The target was bacterial 3-dehydroquinate dehydratase.

Target sequence: MEILIINGPNLNLLGKRQPSIYGDISFEEYIQEIQKDGITISVFQNNVEGEIINALHNAKVDGIILNAGGYTHTSVAIRDAVSAIETPVVEVHISNISARESFRHESLISPVAAGCIFGFGMMGYELALDYFKKLI

Starting minibinder sequence: RKYRILKVEQEDLVYIVVKMDFKLTEEEVEQVASLPNVKETRPIERPRRGRTVWYIFVYLKTREIDEAAEEVDEAMKRIAQ

Predicted starting complex, target first:
């Protein structure tokens, strides 16, 4: 089973900012620690909306874990890309977006995702992998 | 001797992260660093409770990450034998 993680704007800094929120290890080290037998993971990160859309369109994988960063709240274009592809997309956020500023309470991605995981820090990625593993 | 490869593509940076349950020798680091598509390597040691985990971050000259990952994996297969 092949899984692509797509991390949107600023998420290349995971594990380098605010360790109390994102943990004490780099994102890459964390993903390596949570990899499961029978699952191959690739990571794509980009700050550019169009490159995220292209990654969604071009993905030849069994599942996608998407953390769109701030685009979660603003990008109809990424929402439409998720809606247009057949590959299941699980939405992840590090923080509990409901506990943040009111403009972050709505996700444009959630209605078109296969499911959503918010507020568990980097563990959200492990939970998403567990979901995909159960589909095999 | 076990290892896992992670392919990472970012806006300005394409790299491979290899996780190992063993430490690479200086010669083995140089074998990886000398691969055609490799720009730079960064070996890292991470102590954990009751064990140590090693990584090597392999930064690439190319955005052809699948080709470069195959080269790294072939080198790592020989090393891990």
């Amino acid at each position: 089973m092949e899984i692509l993680i797509i991390n949107g704007p600023n998420l290349n800094l995971l594990g380098k900012r605010q360790p109390s929120i994102y943990g004490d290890i780099s994102f890459e080290e964390y993903i390596q620690e949570i990899q499961k037998d029978g699952i191959t993971i690739s990571v794509f990160q980009n700050n550019v909306e169009g490159e995220i859309i292209n990654a969604l369109h071009n993905a030849k994988v069994d599942g996608i874990i998407l953390n769109a960063g701030g685009y979660t709240h603003t990008s109809v274009a990424i929402r439409d890309a998720v809606s247009a592809i057949e590959t299941p997309v699980v939405e992840v956020h590090i923080s509990n977006i409901s506990a943040r500023e009111s403009f972050r309470h709505e996700s444009l991605i959630s209605p078109v995702a296969a499911g959503c995981i918010f507020g568990f820090g980097m563990m959200g990625y492990e939970l998403a992998l567990d979901y995909f593993k159960k589909l095999i | 001797r076990k290892y896992r490869i992670l392919k990472v593509e970012q806006e300005d940076l394409v790299y491979i992260v290899v996780k190992m349950d063993f430490k690479l020798t200086e010669e083995e680091v140089e074998q990886v660093a000398s691969l055609p598509n490799v720009k730079e390597t960064r070996p890292i040691e991470r102590p954990r409770r009751g064990r140590t985990v090693w990584y090597i971050f392999v930064y690439l000259k190319t955005r052809e990450i699948d080709e470069a990952a195959e080269e790294v994996d072939e080198a790592m297969k020989r090393i891990a034998q």

All structures here were predicted by computer, and every outcome was calculated from the modelled interface rather than measured.

## Trial 1: Arg4Ser and Arg46Lys

In the binder's first strand, Arg4 made a salt bridge with target Asp37 and a backbone hydrogen bond to target Gln32. In its third strand, Arg46 paired with target Glu29. Replacing them with serine and lysine left the ranking about level, so the starting design remained the template, the best design so far. Ser4 hydrogen-bonded to Gln32 and Lys46 kept the Glu29 pairing, suggesting that the Asp37 bridge was dispensable.

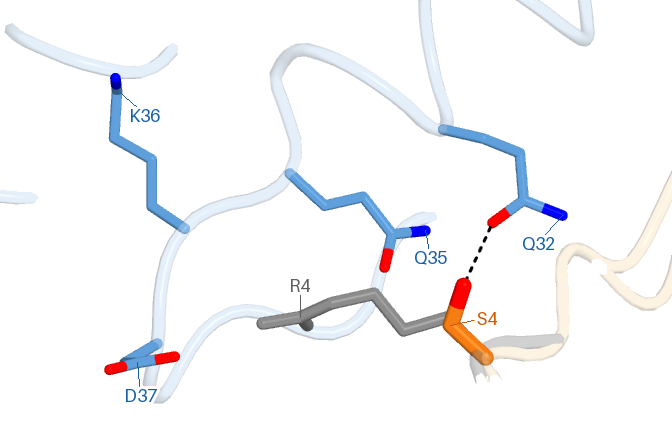
Arg4Ser near target Gln32 and Asp37, with the old side chain gray, the new one orange and target residues blue. These views use one predicted model apiece and draw its polar contacts as dashes; some don't hold up in repeat predictions, and the text doesn't count them.

## Trial 2: Gln10Leu

Binder Gln10, in the first strand, only grazed target Asn12, Glu28 and Gln45. Leucine here gave a poorer predicted binder and was dropped. It rested against Gln45, but probably suited these polar surroundings less well than an amide did.

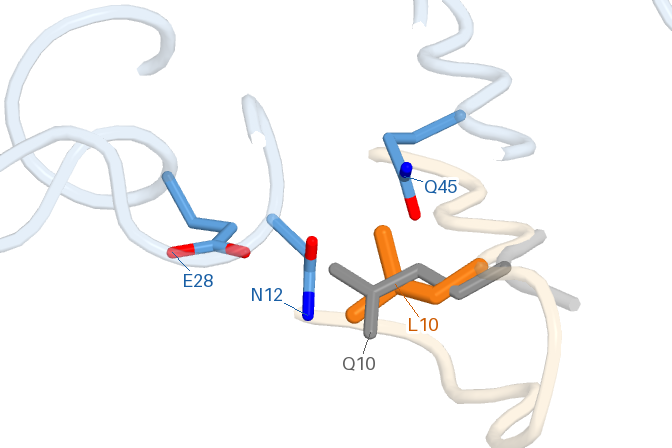
Gln10Leu beside target Asn12, Glu28 and Gln45.

## Trial 3: Glu9Met

Binder Glu9 joined the first strand to target Val43 and Gln45 through backbone hydrogen bonds, while its side chain lay against target Phe44. Methionine was predicted to stabilize the complex and entered the template. The contacts stayed the same, so the gain probably came from their chemistry: a flexible nonpolar side chain can cover an aromatic ring without the cost of stripping water from a carboxylate.

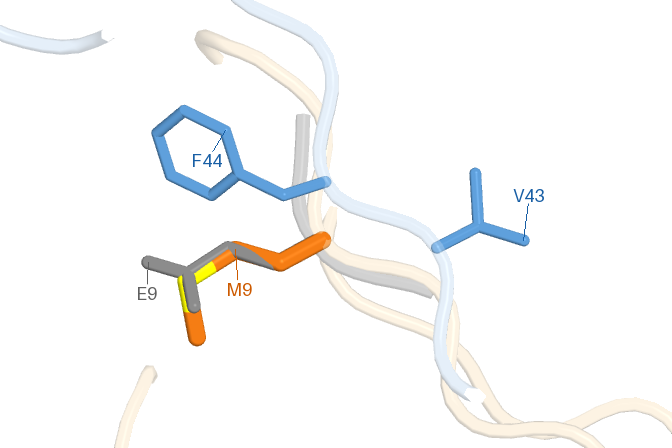
Glu9Met with target Val43 and Phe44.

## Trial 4: Tyr55Phe

Tyr55, in the binder's fourth strand, leaned on target Glu29 and Gln32 and hydrogen-bonded to target Glu33. The calculation was indifferent to phenylalanine, and tyrosine stayed. The ring still met Glu29 and Gln32, but the Glu33 bond disappeared, as did one from binder Glu11 to the backbone of target Asn47. The hydroxyl apparently contributed little.

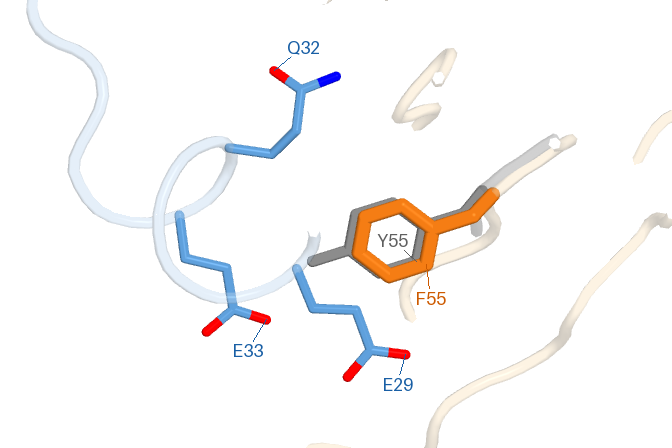
Tyr55Phe near target Glu29, Gln32 and Glu33.

## Trial 5: Arg4Glu and Tyr55Val

In the template, binder Arg4 touched target Gln32 and Gln35 and paired with Asp37, while binder Tyr55 met target Glu29, Gln32 and Glu33. The double replacement ranked far worse and was discarded. Glu4 brought a negative charge close to Asp37, and Val55 made no lasting target contact. Among other shifts, binder Lys19 lost its salt bridge with target Glu33. Charge repulsion and loss of the ring were both plausible causes, but their shares could not be separated.

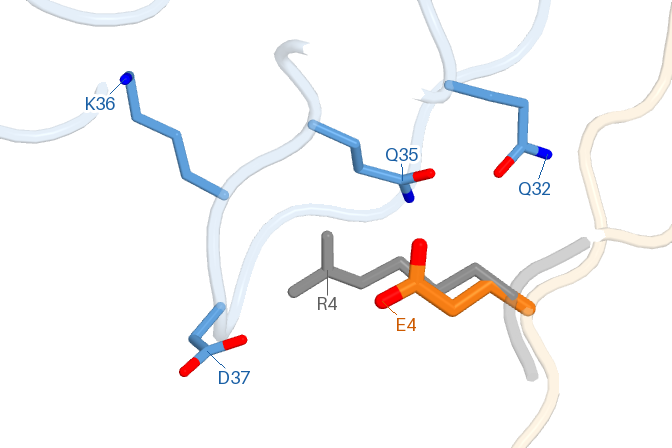
Arg4Glu with target Gln32, Gln35 and Asp37.

## Trial 6: Arg4Gln and Lys19Arg

Binder Arg4, the partner of target Asp37, was replaced along with second-strand Lys19, which lay against target Gln32 and formed a salt bridge with Glu33. The variant ranked about level with the template and was not adopted. Both new residues touched Gln32, but neither made a salt bridge. Those bridges may have been worth little, or new packing of binder Val17 against Gln32 may have compensated.

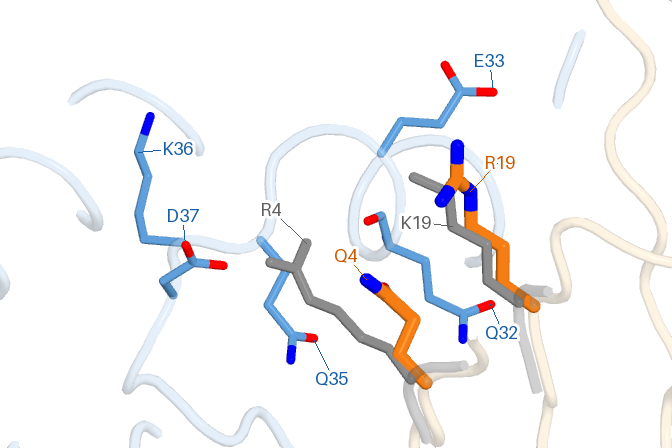
Arg4Gln and Lys19Arg near target Gln32, Glu33 and Asp37.

## Trial 7: Glu11Gly

Glu11, in the loop after the binder's first strand, shared a backbone hydrogen bond with target Gln45, touched Asn46 and hydrogen-bonded to Asn47. Glycine was favored by the calculation and carried forward. Of those contacts only the backbone bond survived, but neighboring binder Gln10 settled against target Asn12 and Gln45. Glycine's conformational freedom may have let the strand end fit better, and removing a charge may also have helped.

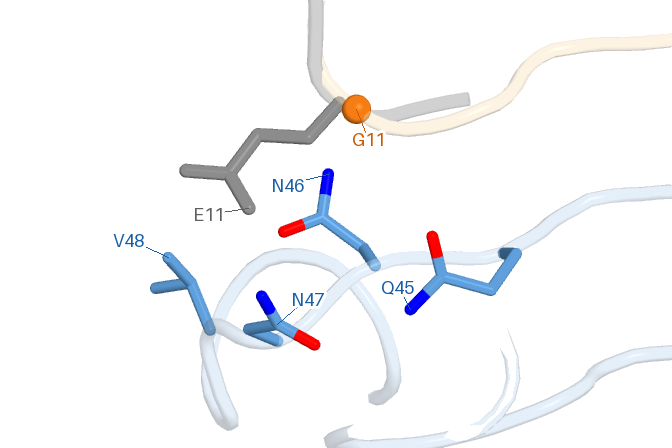
Glu11Gly beside target Gln45, Asn46 and Asn47.

## Trial 8: Lys19Arg

Binder Lys19 still touched target Gln32 and paired with Glu33. On its own, arginine made no appreciable difference to predicted binding, so lysine remained. Arg19 preserved both interactions and added packing against Glu33, suggesting that either long, positive side chain could serve.

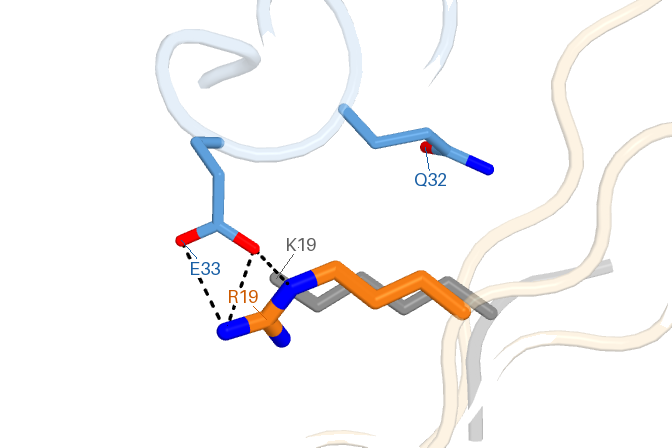
Lys19Arg with target Gln32 and Glu33.

## Trial 9: Gly11Asp and Tyr15Lys

Binder Gly11 held the backbone bond to target Gln45, and Tyr15, in the binder's second strand, both lay against and hydrogen-bonded to target Glu28. Together the replacements were predicted to destabilize the complex, and neither was kept. Asp11 retained the backbone bond, and Lys15 formed a salt bridge with Glu28. That ion pair may have been a poor exchange for the aromatic ring, or the loop may have suffered from regaining an acidic side chain.

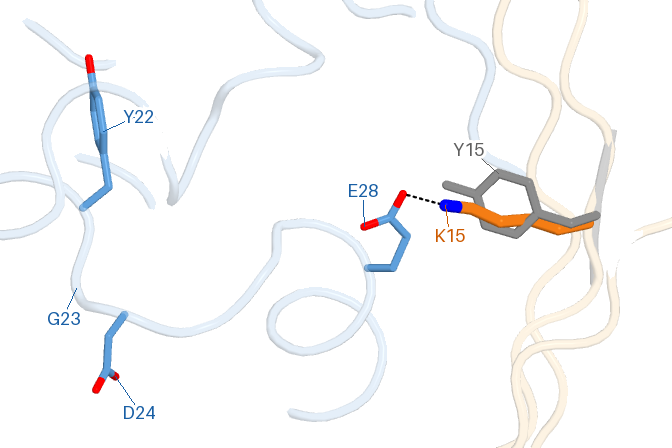
Tyr15Lys near target Tyr22, Asp24 and Glu28.

## Trial 10: Lys7Ser and Tyr59Trp

Lys7, in the binder's first strand, touched target Ser42 and bonded backbone to backbone with Val43. Binder Tyr59, in the fourth strand, had no consistent target partner. The calculation disfavored this pair of replacements, leaving the template unchanged. Ser7 kept lysine's contacts and Trp59 gained none, while binder Arg48 lost a salt bridge with target Glu29. Contacts at the replaced positions did not explain the result.

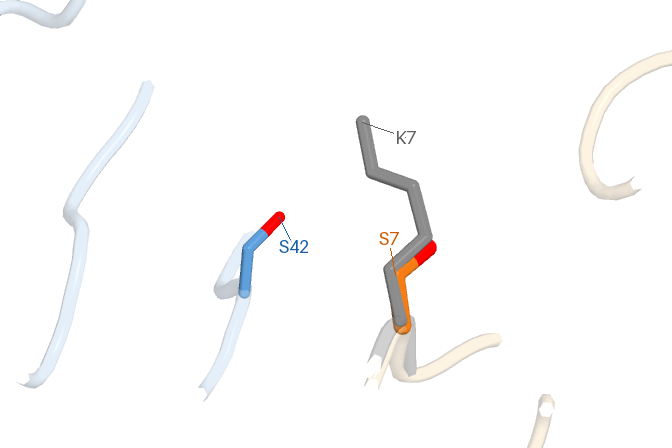
Lys7Ser beside target Ser42.

## Trial 11: Arg4Leu

Binder Arg4 bonded through its backbone to target Gln32, touched Gln35 and paired with Asp37. Leucine was neither favored nor disfavored, and arginine stayed. Leu4 kept the backbone bond and lay against both glutamines, again suggesting that this position did not need a positive charge.

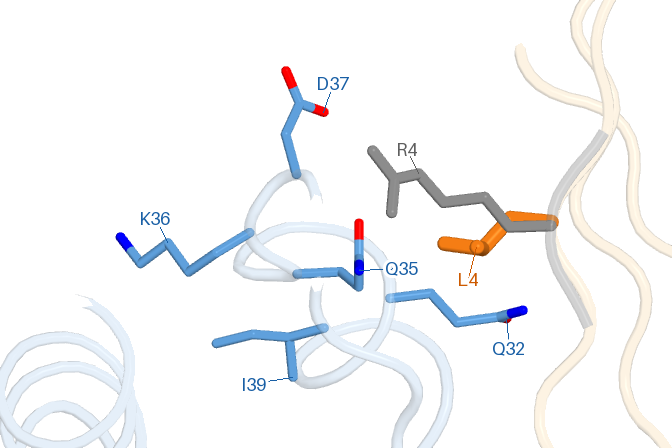
Arg4Leu among target Gln32, Gln35 and Asp37.

## Trial 12: Val8Leu

Val8, in the binder's first strand, rested on target Val43. Leucine gave a comparable predicted binder and was not retained. It reached target Glu28 as well as Val43, but binder Leu6 lost contact with those same residues. The larger side chain seemed merely to redistribute the packing.

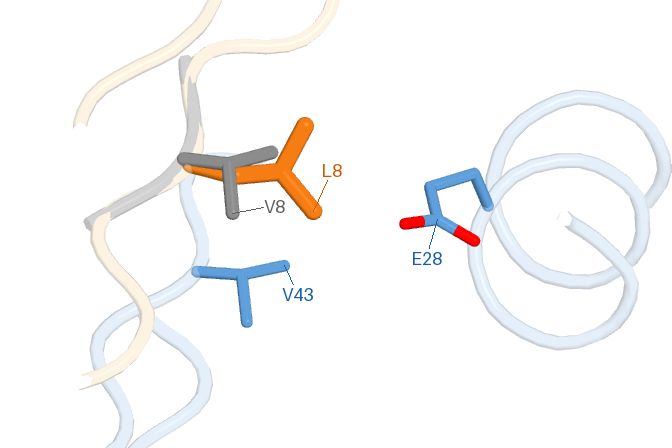
Val8Leu with target Glu28 and Val43.

## Trial 13: Leu13Gln

Leu13, in the binder's second strand, had no persistent contact with the target. With glutamine the ranking hardly moved, and the template stood. Gln13 found no steady partner either, which probably explained why the change in polarity mattered so little.

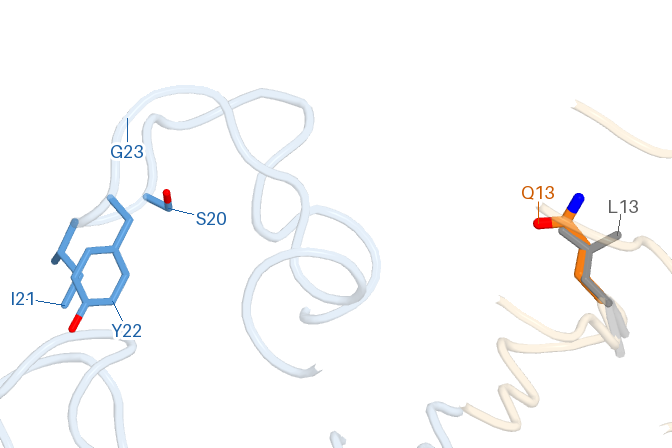
Leu13Gln with target Ser20, Ile21, Tyr22 and Gly23.

## Trial 14: Lys19Arg and Phe57Val

Binder Lys19 contacted target Gln32 and Glu33, while Phe57, in the binder's fourth strand, pressed against target Ile25 and Glu28. The combination was a better predicted binder and became the template. Arg19 kept lysine's contacts, and Val57 touched only Ile25. Elsewhere, binder Arg42 gained a hydrogen bond to the backbone of target Gly23, and binder Tyr55 left target Gln32.

Because Lys19Arg alone had been neutral on the same template, Phe57Val probably supplied the gain. Valine is smaller and well suited to strands, and it may have let the sheet sit more comfortably against the target.

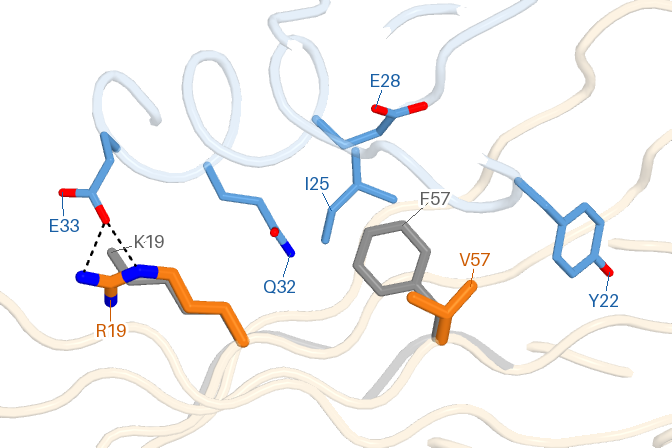
Lys19Arg and Phe57Val with target Ile25, Glu28, Gln32 and Glu33.

## Trial 15: Gln10Asn and Arg46Lys

Binder Gln10 lay against target Asn12 and Gln45. Binder Arg46 touched and paired with target Glu29, close to the like charge of target Arg17. Shortening both side chains produced a variant that ranked worse and was set aside. Asn10 only brushed its partners, and Lys46, still near Arg17, kept the salt bridge but lost its packing against Glu29. Reduced reach was a likely cause. The neutral first trial, which included Arg46Lys, pointed toward position 10 without isolating it.

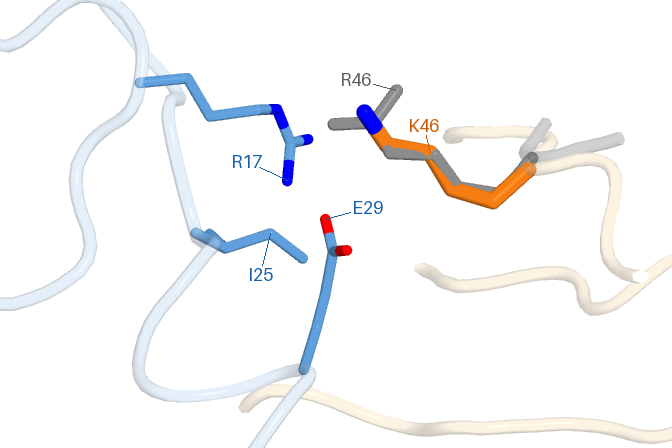
Arg46Lys near target Arg17, Ile25 and Glu29.

## Trial 16: Arg4Asn

Binder Arg4 now hydrogen-bonded to target Gln32 and touched Gln35, with no bridge to Asp37. Asparagine left predicted stability essentially unchanged and was not adopted. Asn4 bonded to Gln32 through both backbone and side chain, apparently an adequate substitute.

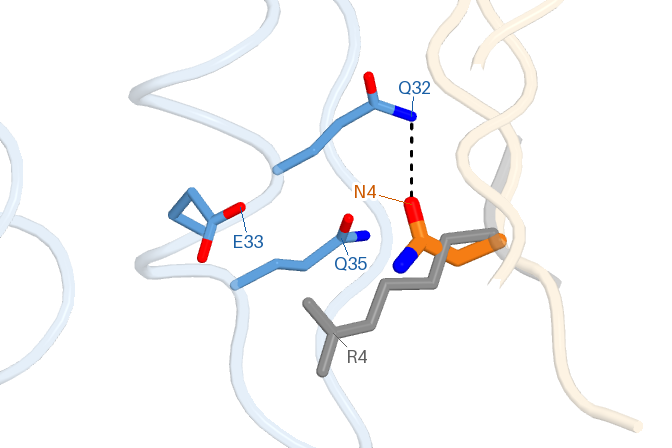
Arg4Asn beside target Gln32, Glu33 and Gln35.

## The final design and the target's preferences

The best design was the template from trial 14, carrying Glu9Met, Glu11Gly, Lys19Arg and Phe57Val. It ranked far better than the start, and its interface was predicted with confidence.

Final sequence: RKYRILKVMQGDLVYIVVRMDFKLTEEEVEQVASLPNVKETRPIERPRRGRTVWYIVVYLKTREIDEAAEEVDEAMKRIAQ

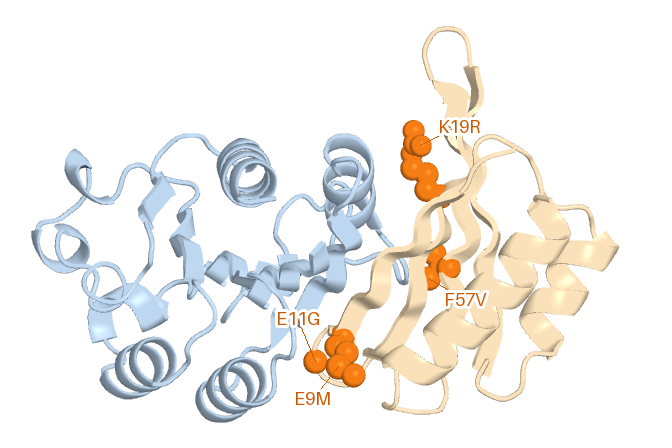
The whole final complex, with the target pale blue, the binder pale orange and side chains that differ from the start as orange spheres.

The predictions favored a binder whose first strand and adjoining loop paired with target Val43 and Gln45 through the backbone at positions 7, 9 and 11. Nonpolar side chains accompanied this pairing: binder Leu6 met target Ile31, Ile41 and Val43, binder Val8 met Val43, and binder Met9 covered target Phe44. Glutamine was preferred at position 10 and glycine at 11.

Along the target helix, binder Tyr15 engaged target Glu28, a positive residue at binder position 19 paired with target Glu33, and binder Arg46 and Arg48 paired with target Glu29. Beside target Ile25, the calculation appeared to favor a compact valine at binder position 57, and it accepted tyrosine or phenylalanine at 55. Position 4 tolerated varied neutral residues as well as arginine.

The predictions argued against leucine at binder position 10 and against several changes tested only in pairs: an acid at 4 with loss of the ring at 55, aspartate at 11 with lysine at 15, serine at 7 with tryptophan at 59, and shorter side chains at both 10 and 46.